# Substitutions in a minibinder against phosphodiesterase 9A

The target is high affinity cGMP-specific 3',5'-cyclic phosphodiesterase 9A-like isoform X3, from Batoidea.

Target sequence: MLSCIEYMFHSLGLVNQFNINGITLKRWLLSVQENYRENPFHNFRHSFCVTQTMHGMIQLCELQARLKPIDILILMTSAVCHDLDHPGLNNT

Starting binder: SLEEYKSALNVVRGIKENPEKVVKNFEKFMRKVSADFDLSKEQLDRLIELYKDALKNFDKELLDEMEKKVLEKMKKEEKQ

Backbone model:
Amino acid sequence: MLSCIEYMFHSLGLVNQFNINGITLKRWLLSVQENYRENPFHNFRHSFCVTQTMHGMIQLCELQARLKPIDILILMTSAVCHDLDHPGLNNT
Amino acid sequence: SLEEYKSALNVVRGIKENPEKVVKNFEKFMRKVSADFDLSKEQLDRLIELYKDALKNFDKELLDEMEKKVLEKMKKEEKQ
Repeated sequence: MLSCIEYMFHSLGLVNQFNINGITLKRWLLSVQENYRENPFHNFRHSFCVTQTMHGMIQLCELQARLKPIDILILMTSAVCHDLDHPGLNNT
Repeated sequence: SLEEYKSALNVVRGIKENPEKVVKNFEKFMRKVSADFDLSKEQLDRLIELYKDALKNFDKELLDEMEKKVLEKMKKEEKQ
């Protein structure tokens, strides 16, 4: 799952355009995965599937040519993290 | 699947309807886990400012178009 997300960031040009260190990206994704473990085991798998869906939506709409690179980064990072800080799950 | 399309659409709608909440949630998480990766405080602060600026200027009409195309694709998959 992590390698597939890394590939999607590469295929969208985000790694090159923002000069993202590959080790930093991997460590960030590991941190995301660990923070999903406070919930049922499948929550990160759901986040992966949502991220893969977002990647497909970006391609379907050809948004790489129509949005700035930072906007694409926001879409992808928001999909990866979408359920980490749900208000109903974090009552404090 | 249909649920995953709905979840991805909710991400898009959040960016469109409440971009300040998107930035706040992203910053909160990034600062919580910043010790786990080698991004300096200065680099993180700069990234958060880039997010704030980009979200203020996000093209909402393109997001609307994205939603319409995705909803069409969802209808096709429901018929199968």

All structures and binding outcomes here are computed predictions, and none has been checked by experiment.

## D36L + D59Y + E65N

Q: How does D36L + D59Y + E65N compare with the starting binder, our initial reference?

A: Predicted binding is greatly reduced, and the binder has no reliable placement. In the reference, D36 hydrogen-bonds to the target's S31, E65 forms a salt bridge with its R66, and D59 grazes its L67. Leucine cannot make that hydrogen bond, nor asparagine that bridge, but the individual effects are unknown.

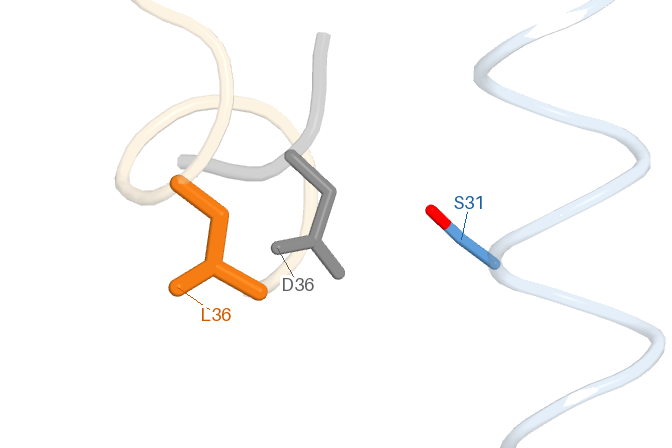
D36L overlaid on the reference pose near S31, with the old side chain gray, the new one orange and target residues blue. Dashes in these pictures mark polar contacts in a single prediction; the text follows the consensus of the predictions, so the two can differ.

## D36Y

Q: What does D36Y do alone?

A: It is predicted to be tolerated, and the reference stays. Tyrosine gives up the hydrogen bond and only brushes the target's R27 and S31, suggesting that this bond is dispensable.

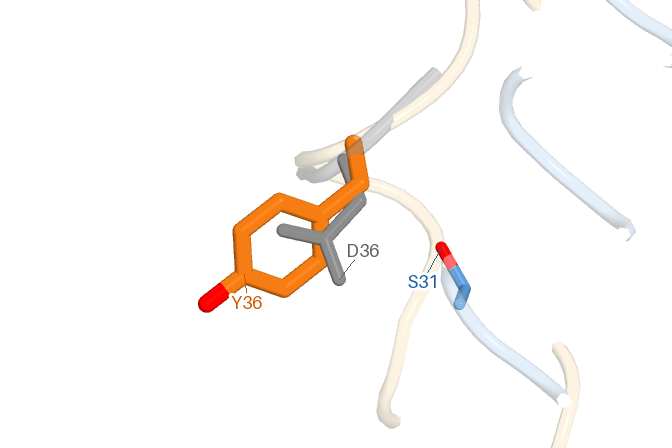
D36Y beside the target's S31.

## L9I + F26H + F37W

Q: How does L9I + F26H + F37W fare?

A: It is expected to be a weaker binder. In the binder's loop, W37 keeps phenylalanine's contacts with the target's T24 and W28 but loses R27, perhaps fitting less well. I9 loses a faint touch on the target's M57, while H26 settles against its S78.

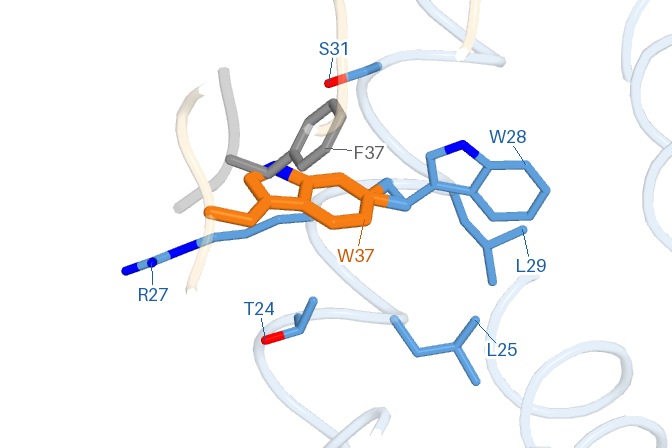
F37W with the target's T24, R27 and W28.

## N25Y + V33N + M66Y

Q: What follows from N25Y + V33N + M66Y?

A: The modelled interaction gets weaker, despite new contacts. Y25 reaches the target's L89, N33 trades packing on its S31 for a hydrogen bond to N35, and Y66 adds its M54 to methionine's partners. Contacts lost by the binder's A8, V12 and F29 may offset these gains.

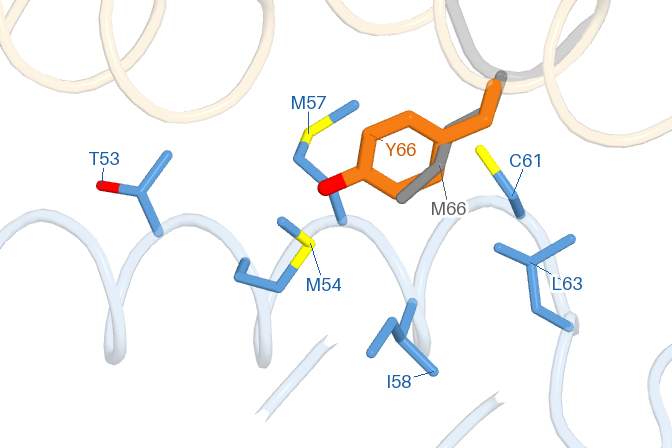
M66Y among the target's M54, M57, I58, C61 and L63.

## E4Q + E65K + M66A

Q: What is the effect of E4Q + E65K + M66A?

A: Predicted binding is essentially unchanged, so the reference stands. Q4 still rests on the target's C49, K65 abandons the bridge to its R66, and A66 keeps its C61 and L63 but loses M57 and I58. Neither that bridge nor a long side chain at binder position 66 seems essential.

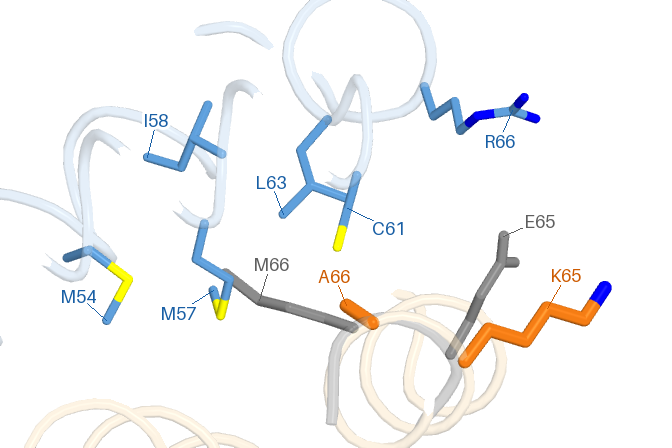
M66A and E65K near the target's M57, C61, L63 and R66.

## V12M + F29M + V33F

Q: Where does V12M + F29M + V33F leave the binder?

A: The combination is predicted to weaken binding. M12 gains the target's M57 and F33 gains its N35, but M29 holds only V32 and L84, where phenylalanine also covers N35 and C81. A flexible chain may fill this site less well than a flat ring.

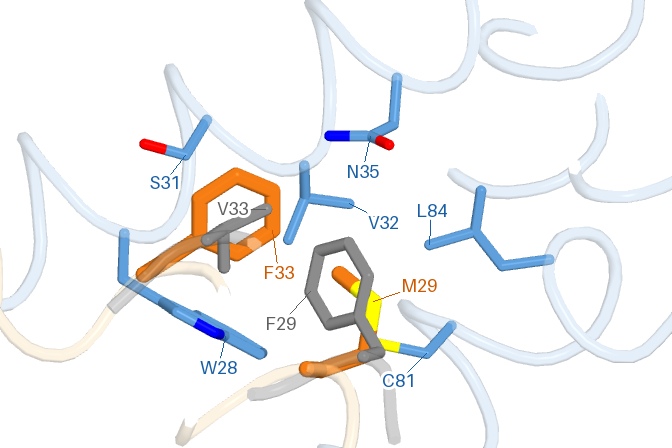
F29M and V33F with the target's S31, V32, N35, C81 and L84.

## Y5I

Q: What happens with Y5I?

A: The modelled interaction stays about the same, and the reference is kept. Tyrosine lies against the target's T53 and M57, whereas isoleucine hardly reaches T53. This first-helix ring apparently contributes little.

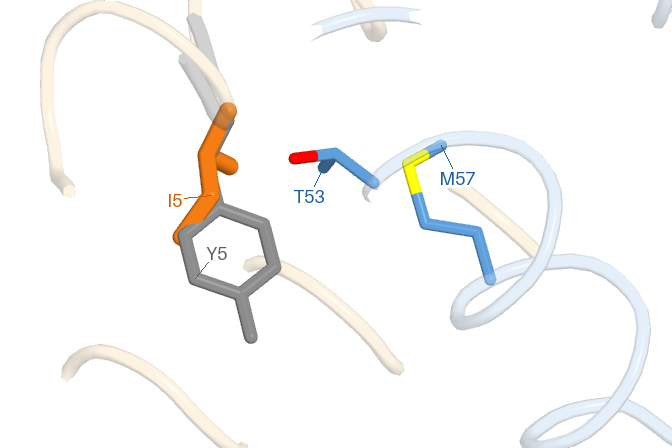
Y5I beside the target's T53 and M57.

## V12Y + F58Y + K73R

Q: How does V12Y + F58Y + K73R perform?

A: It is expected to be a much weaker binder. The loop residue F58 contacts the target's L67, D71, I74 and L75, but Y58 retains only D71. Y12 moves from the target's M54 to L75, and R73 leans on its L60. Two added hydroxyls near a largely nonpolar patch may be costly.

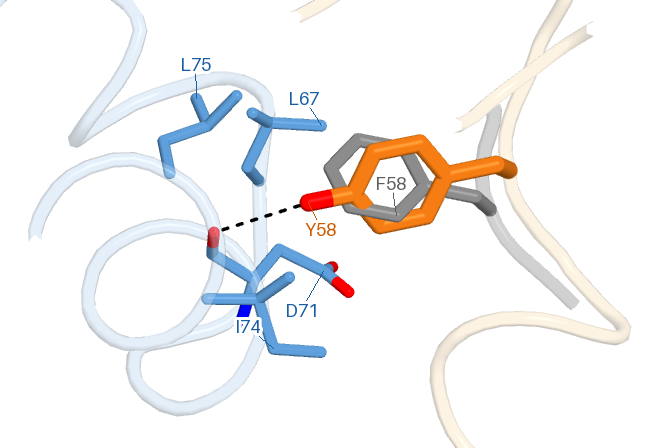
F58Y with the target's L67, D71, I74 and L75.

## F26Y + F58W + E65M

Q: What does F26Y + F58W + E65M bring?

A: Predicted binding falls sharply. W58 loses the target's L67, Y26 sits more firmly on its T77, and M65 swaps the salt bridge for packing on its C61 and R66. Tryptophan may be too bulky, but these modest shifts do not explain so large a drop.

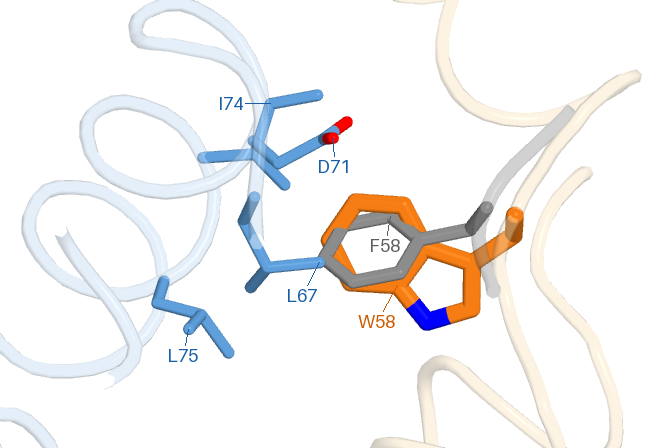
F58W with the target's L67, D71, I74 and L75.

## F29Y + M66K + V70T

Q: And F29Y + M66K + V70T?

A: This set is predicted to be highly damaging, leaving no dependable pose. In the reference, F29 touches the target's V32 and L84, while M66 and V70 cover its M57. Each substitution adds polarity at a greasy contact, a plausible shared cause.

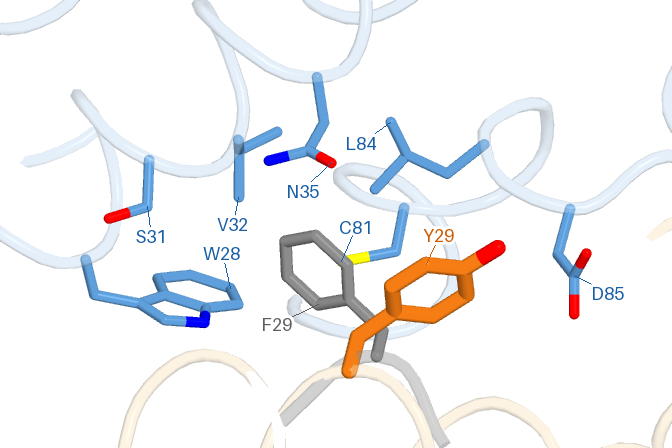
F29Y overlaid on the reference pose near the target's V32, N35, C81 and L84.

## Y51V + E65Q + K69Y

Q: How does the binder respond to Y51V + E65Q + K69Y?

A: The modelled interaction gets far weaker, and the pose is uncertain. Y51, in the third helix, normally packs against the target's I70, L73 and I74 and hydrogen-bonds to T77. Valine lacks both the reach and the hydroxyl. The other substitutions replace residues contacting the target's R66 and C61, so they could also matter.

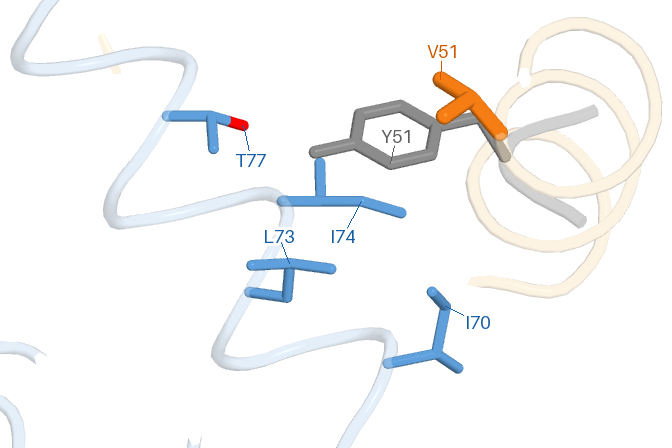
Y51V with the target's I70, L73, I74 and T77.

## Y5V + Y51F + F58L

Q: What comes of Y5V + Y51F + F58L?

A: Predicted binding is reduced. F51 still touches the target's I74 and T77 but loses the hydrogen bond, along with I70 and L73. V5 loses the target's M57, and L58 its L67 and L75. The missing hydroxyl at binder position 51 is a reasonable, unproven suspect.

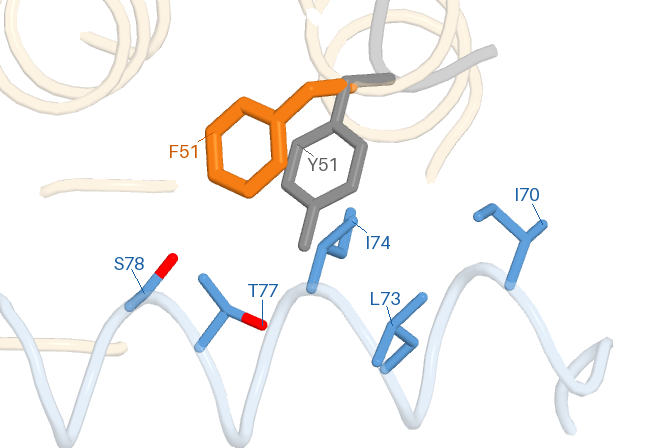
Y51F with the target's I70, L73, I74 and T77.

## D36N + F37L + L62E

Q: What is predicted for D36N + F37L + L62E?

A: It is expected to be a stronger binder and becomes the reference. E62, in the fourth helix, keeps leucine's packing on the target's R66 and L67 and takes over the R66 salt bridge from the binder's E65. N36 preserves the bond to the target's S31, and L37 keeps its R27 and W28 while releasing T24. Combining packing with charge pairing may help, though no substitution is isolated.

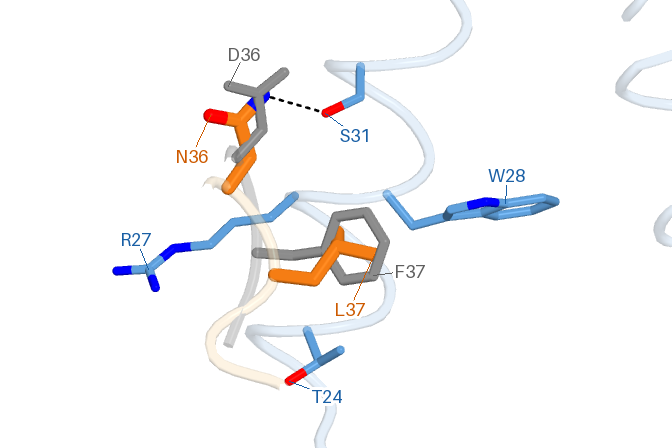
F37L and D36N with the target's T24, R27, W28 and S31.

## Y5I + M30E + K32A

Q: How does Y5I + M30E + K32A compare with this reference?

A: It is predicted to weaken binding severely. E30 loses methionine's contact with the target's W28, and A32 touches that ring instead of hydrogen-bonding to its N35. I5 keeps only the target's T53. Since Y5I alone is tolerated in the starting binder, the second-helix substitutions are likelier causes.

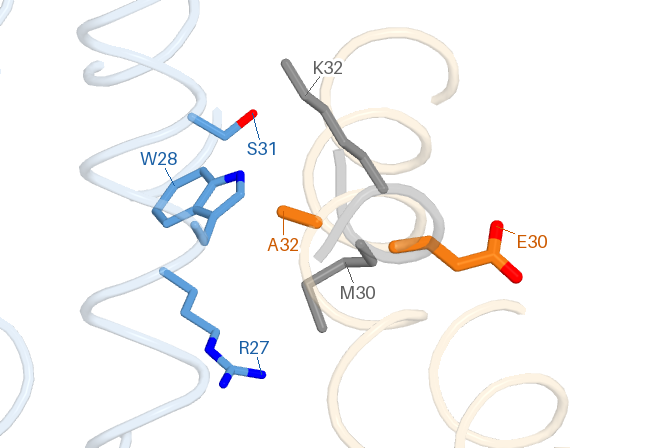
K32A and M30E near the target's R27, W28 and S31, with the reference overlaid on the new pose.

## E4R

Q: What does E4R do?

A: Predicted binding is improved, and this design is the new reference. Arginine rests on the target's C49 just as glutamate does, so the contacts do not explain the gain. The reversed charge or longer side chain may suit this spot.

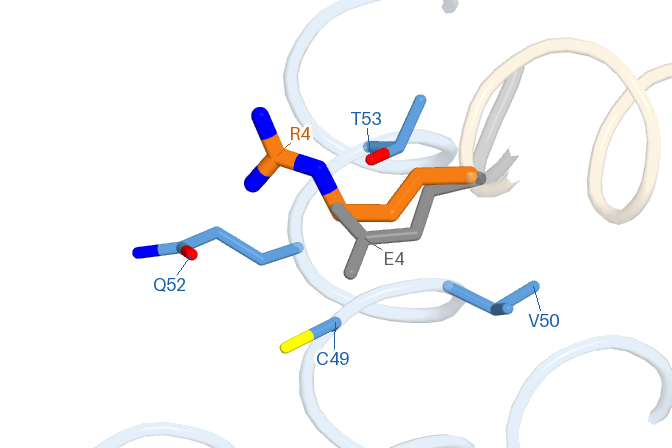
E4R beside the target's C49, V50, Q52 and T53.

## A8G + L9V + E62D

Q: What is the outcome of A8G + L9V + E62D?

A: The modelled interaction gets much weaker. G8 loses alanine's packing on the target's T53 and M57, and glycine tends to destabilize helices. The shorter D62 keeps the target's L67 but loses R66, whose bridge returns to the binder's E65. V9, like leucine, only skims the target's M57.

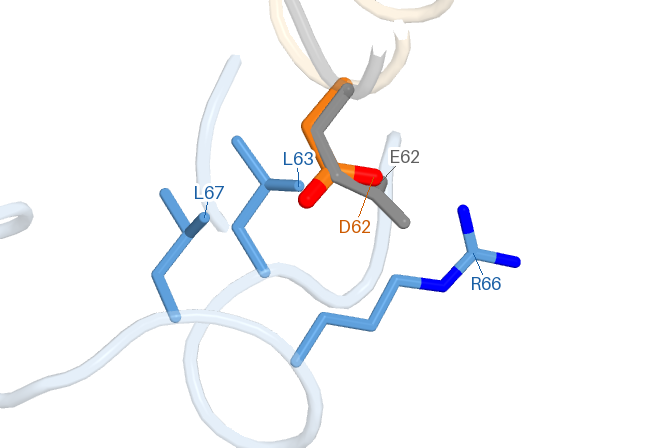
E62D with the target's L63, R66 and L67.

## R4K + A8V + F58V

Q: How does R4K + A8V + F58V turn out?

A: It is predicted to be advantageous and replaces the reference. K4 stays positive and shifts from the target's C49 to T53. V8 packs on the target's T53 and M54 rather than T53 and M57, possibly filling the space better. V58 makes only glancing contact with the target's D71, so phenylalanine's broad packing appears unnecessary here.

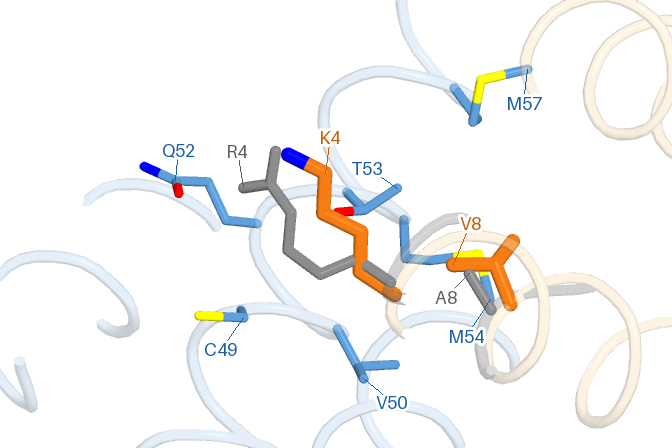
A8V and R4K with the target's C49, T53, M54 and M57.

## E3S + V22A + F29L

Q: What results from E3S + V22A + F29L?

A: Predicted binding is reduced. F29 spans the target's W28, S31, V32, N35, C81 and L84, while leucine keeps only L84. That seems the likeliest cause, since S3 still grazes the target's H46 and A22 loses only a faint contact with its S78.

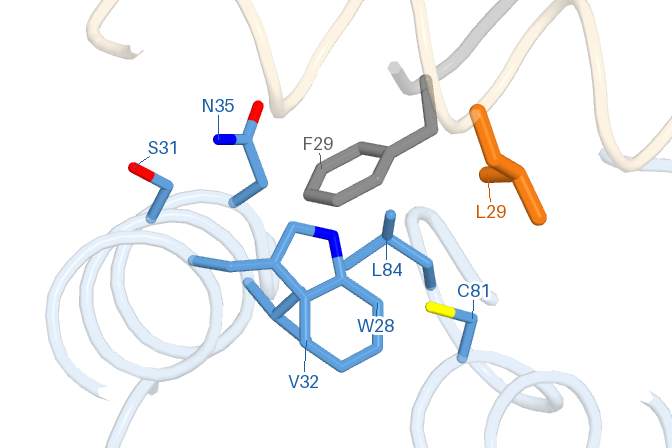
F29L with the target's W28, S31, V32, N35, C81 and L84.

## What this target wants

The best design carries E4K + A8V + D36N + F37L + F58V + L62E. It has a confidently modelled interface and is expected to bind far more strongly than the starting binder.

Final binder: SLEKYKSVLNVVRGIKENPEKVVKNFEKFMRKVSANLDLSKEQLDRLIELYKDALKNVDKEELDEMEKKVLEKMKKEEKQ

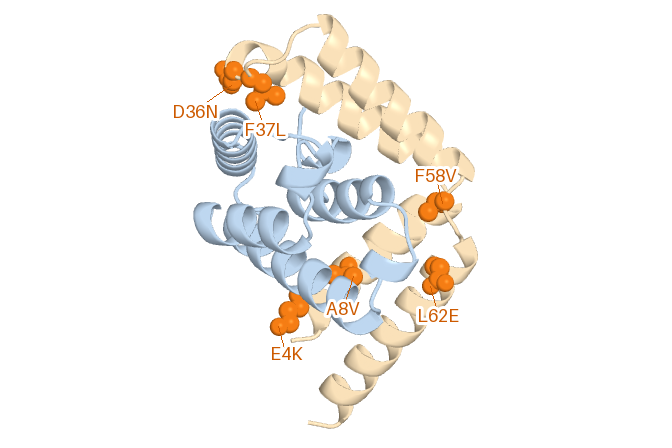
The final complex, with the target pale blue, the binder pale orange and side chains that differ from the start as orange spheres.

The predictions favor keeping two aromatic residues: F29 against the target's V32, C81 and L84, and Y51 against its I70 and I74, with a hydroxyl for T77. Every design replacing either fares worse, though always alongside other substitutions.

Around them, the predictions favor nonpolar side chains: V8 and V11 on the target's M54, M30 and L37 on its W28, and M66 and V70 on its M57. They also favor a positive residue at binder position 4, glutamate at 62 to pair with the target's R66, and K32 for its N35. Binder positions 5 and 36 look permissive, 66 can shrink, and 58 can be small.

Choices to avoid, on the less certain evidence of combined substitutions, are glycine at binder position 8, aspartate at 62, tyrosine or tryptophan at 58, and charge at the nonpolar contacts of 30 and 66.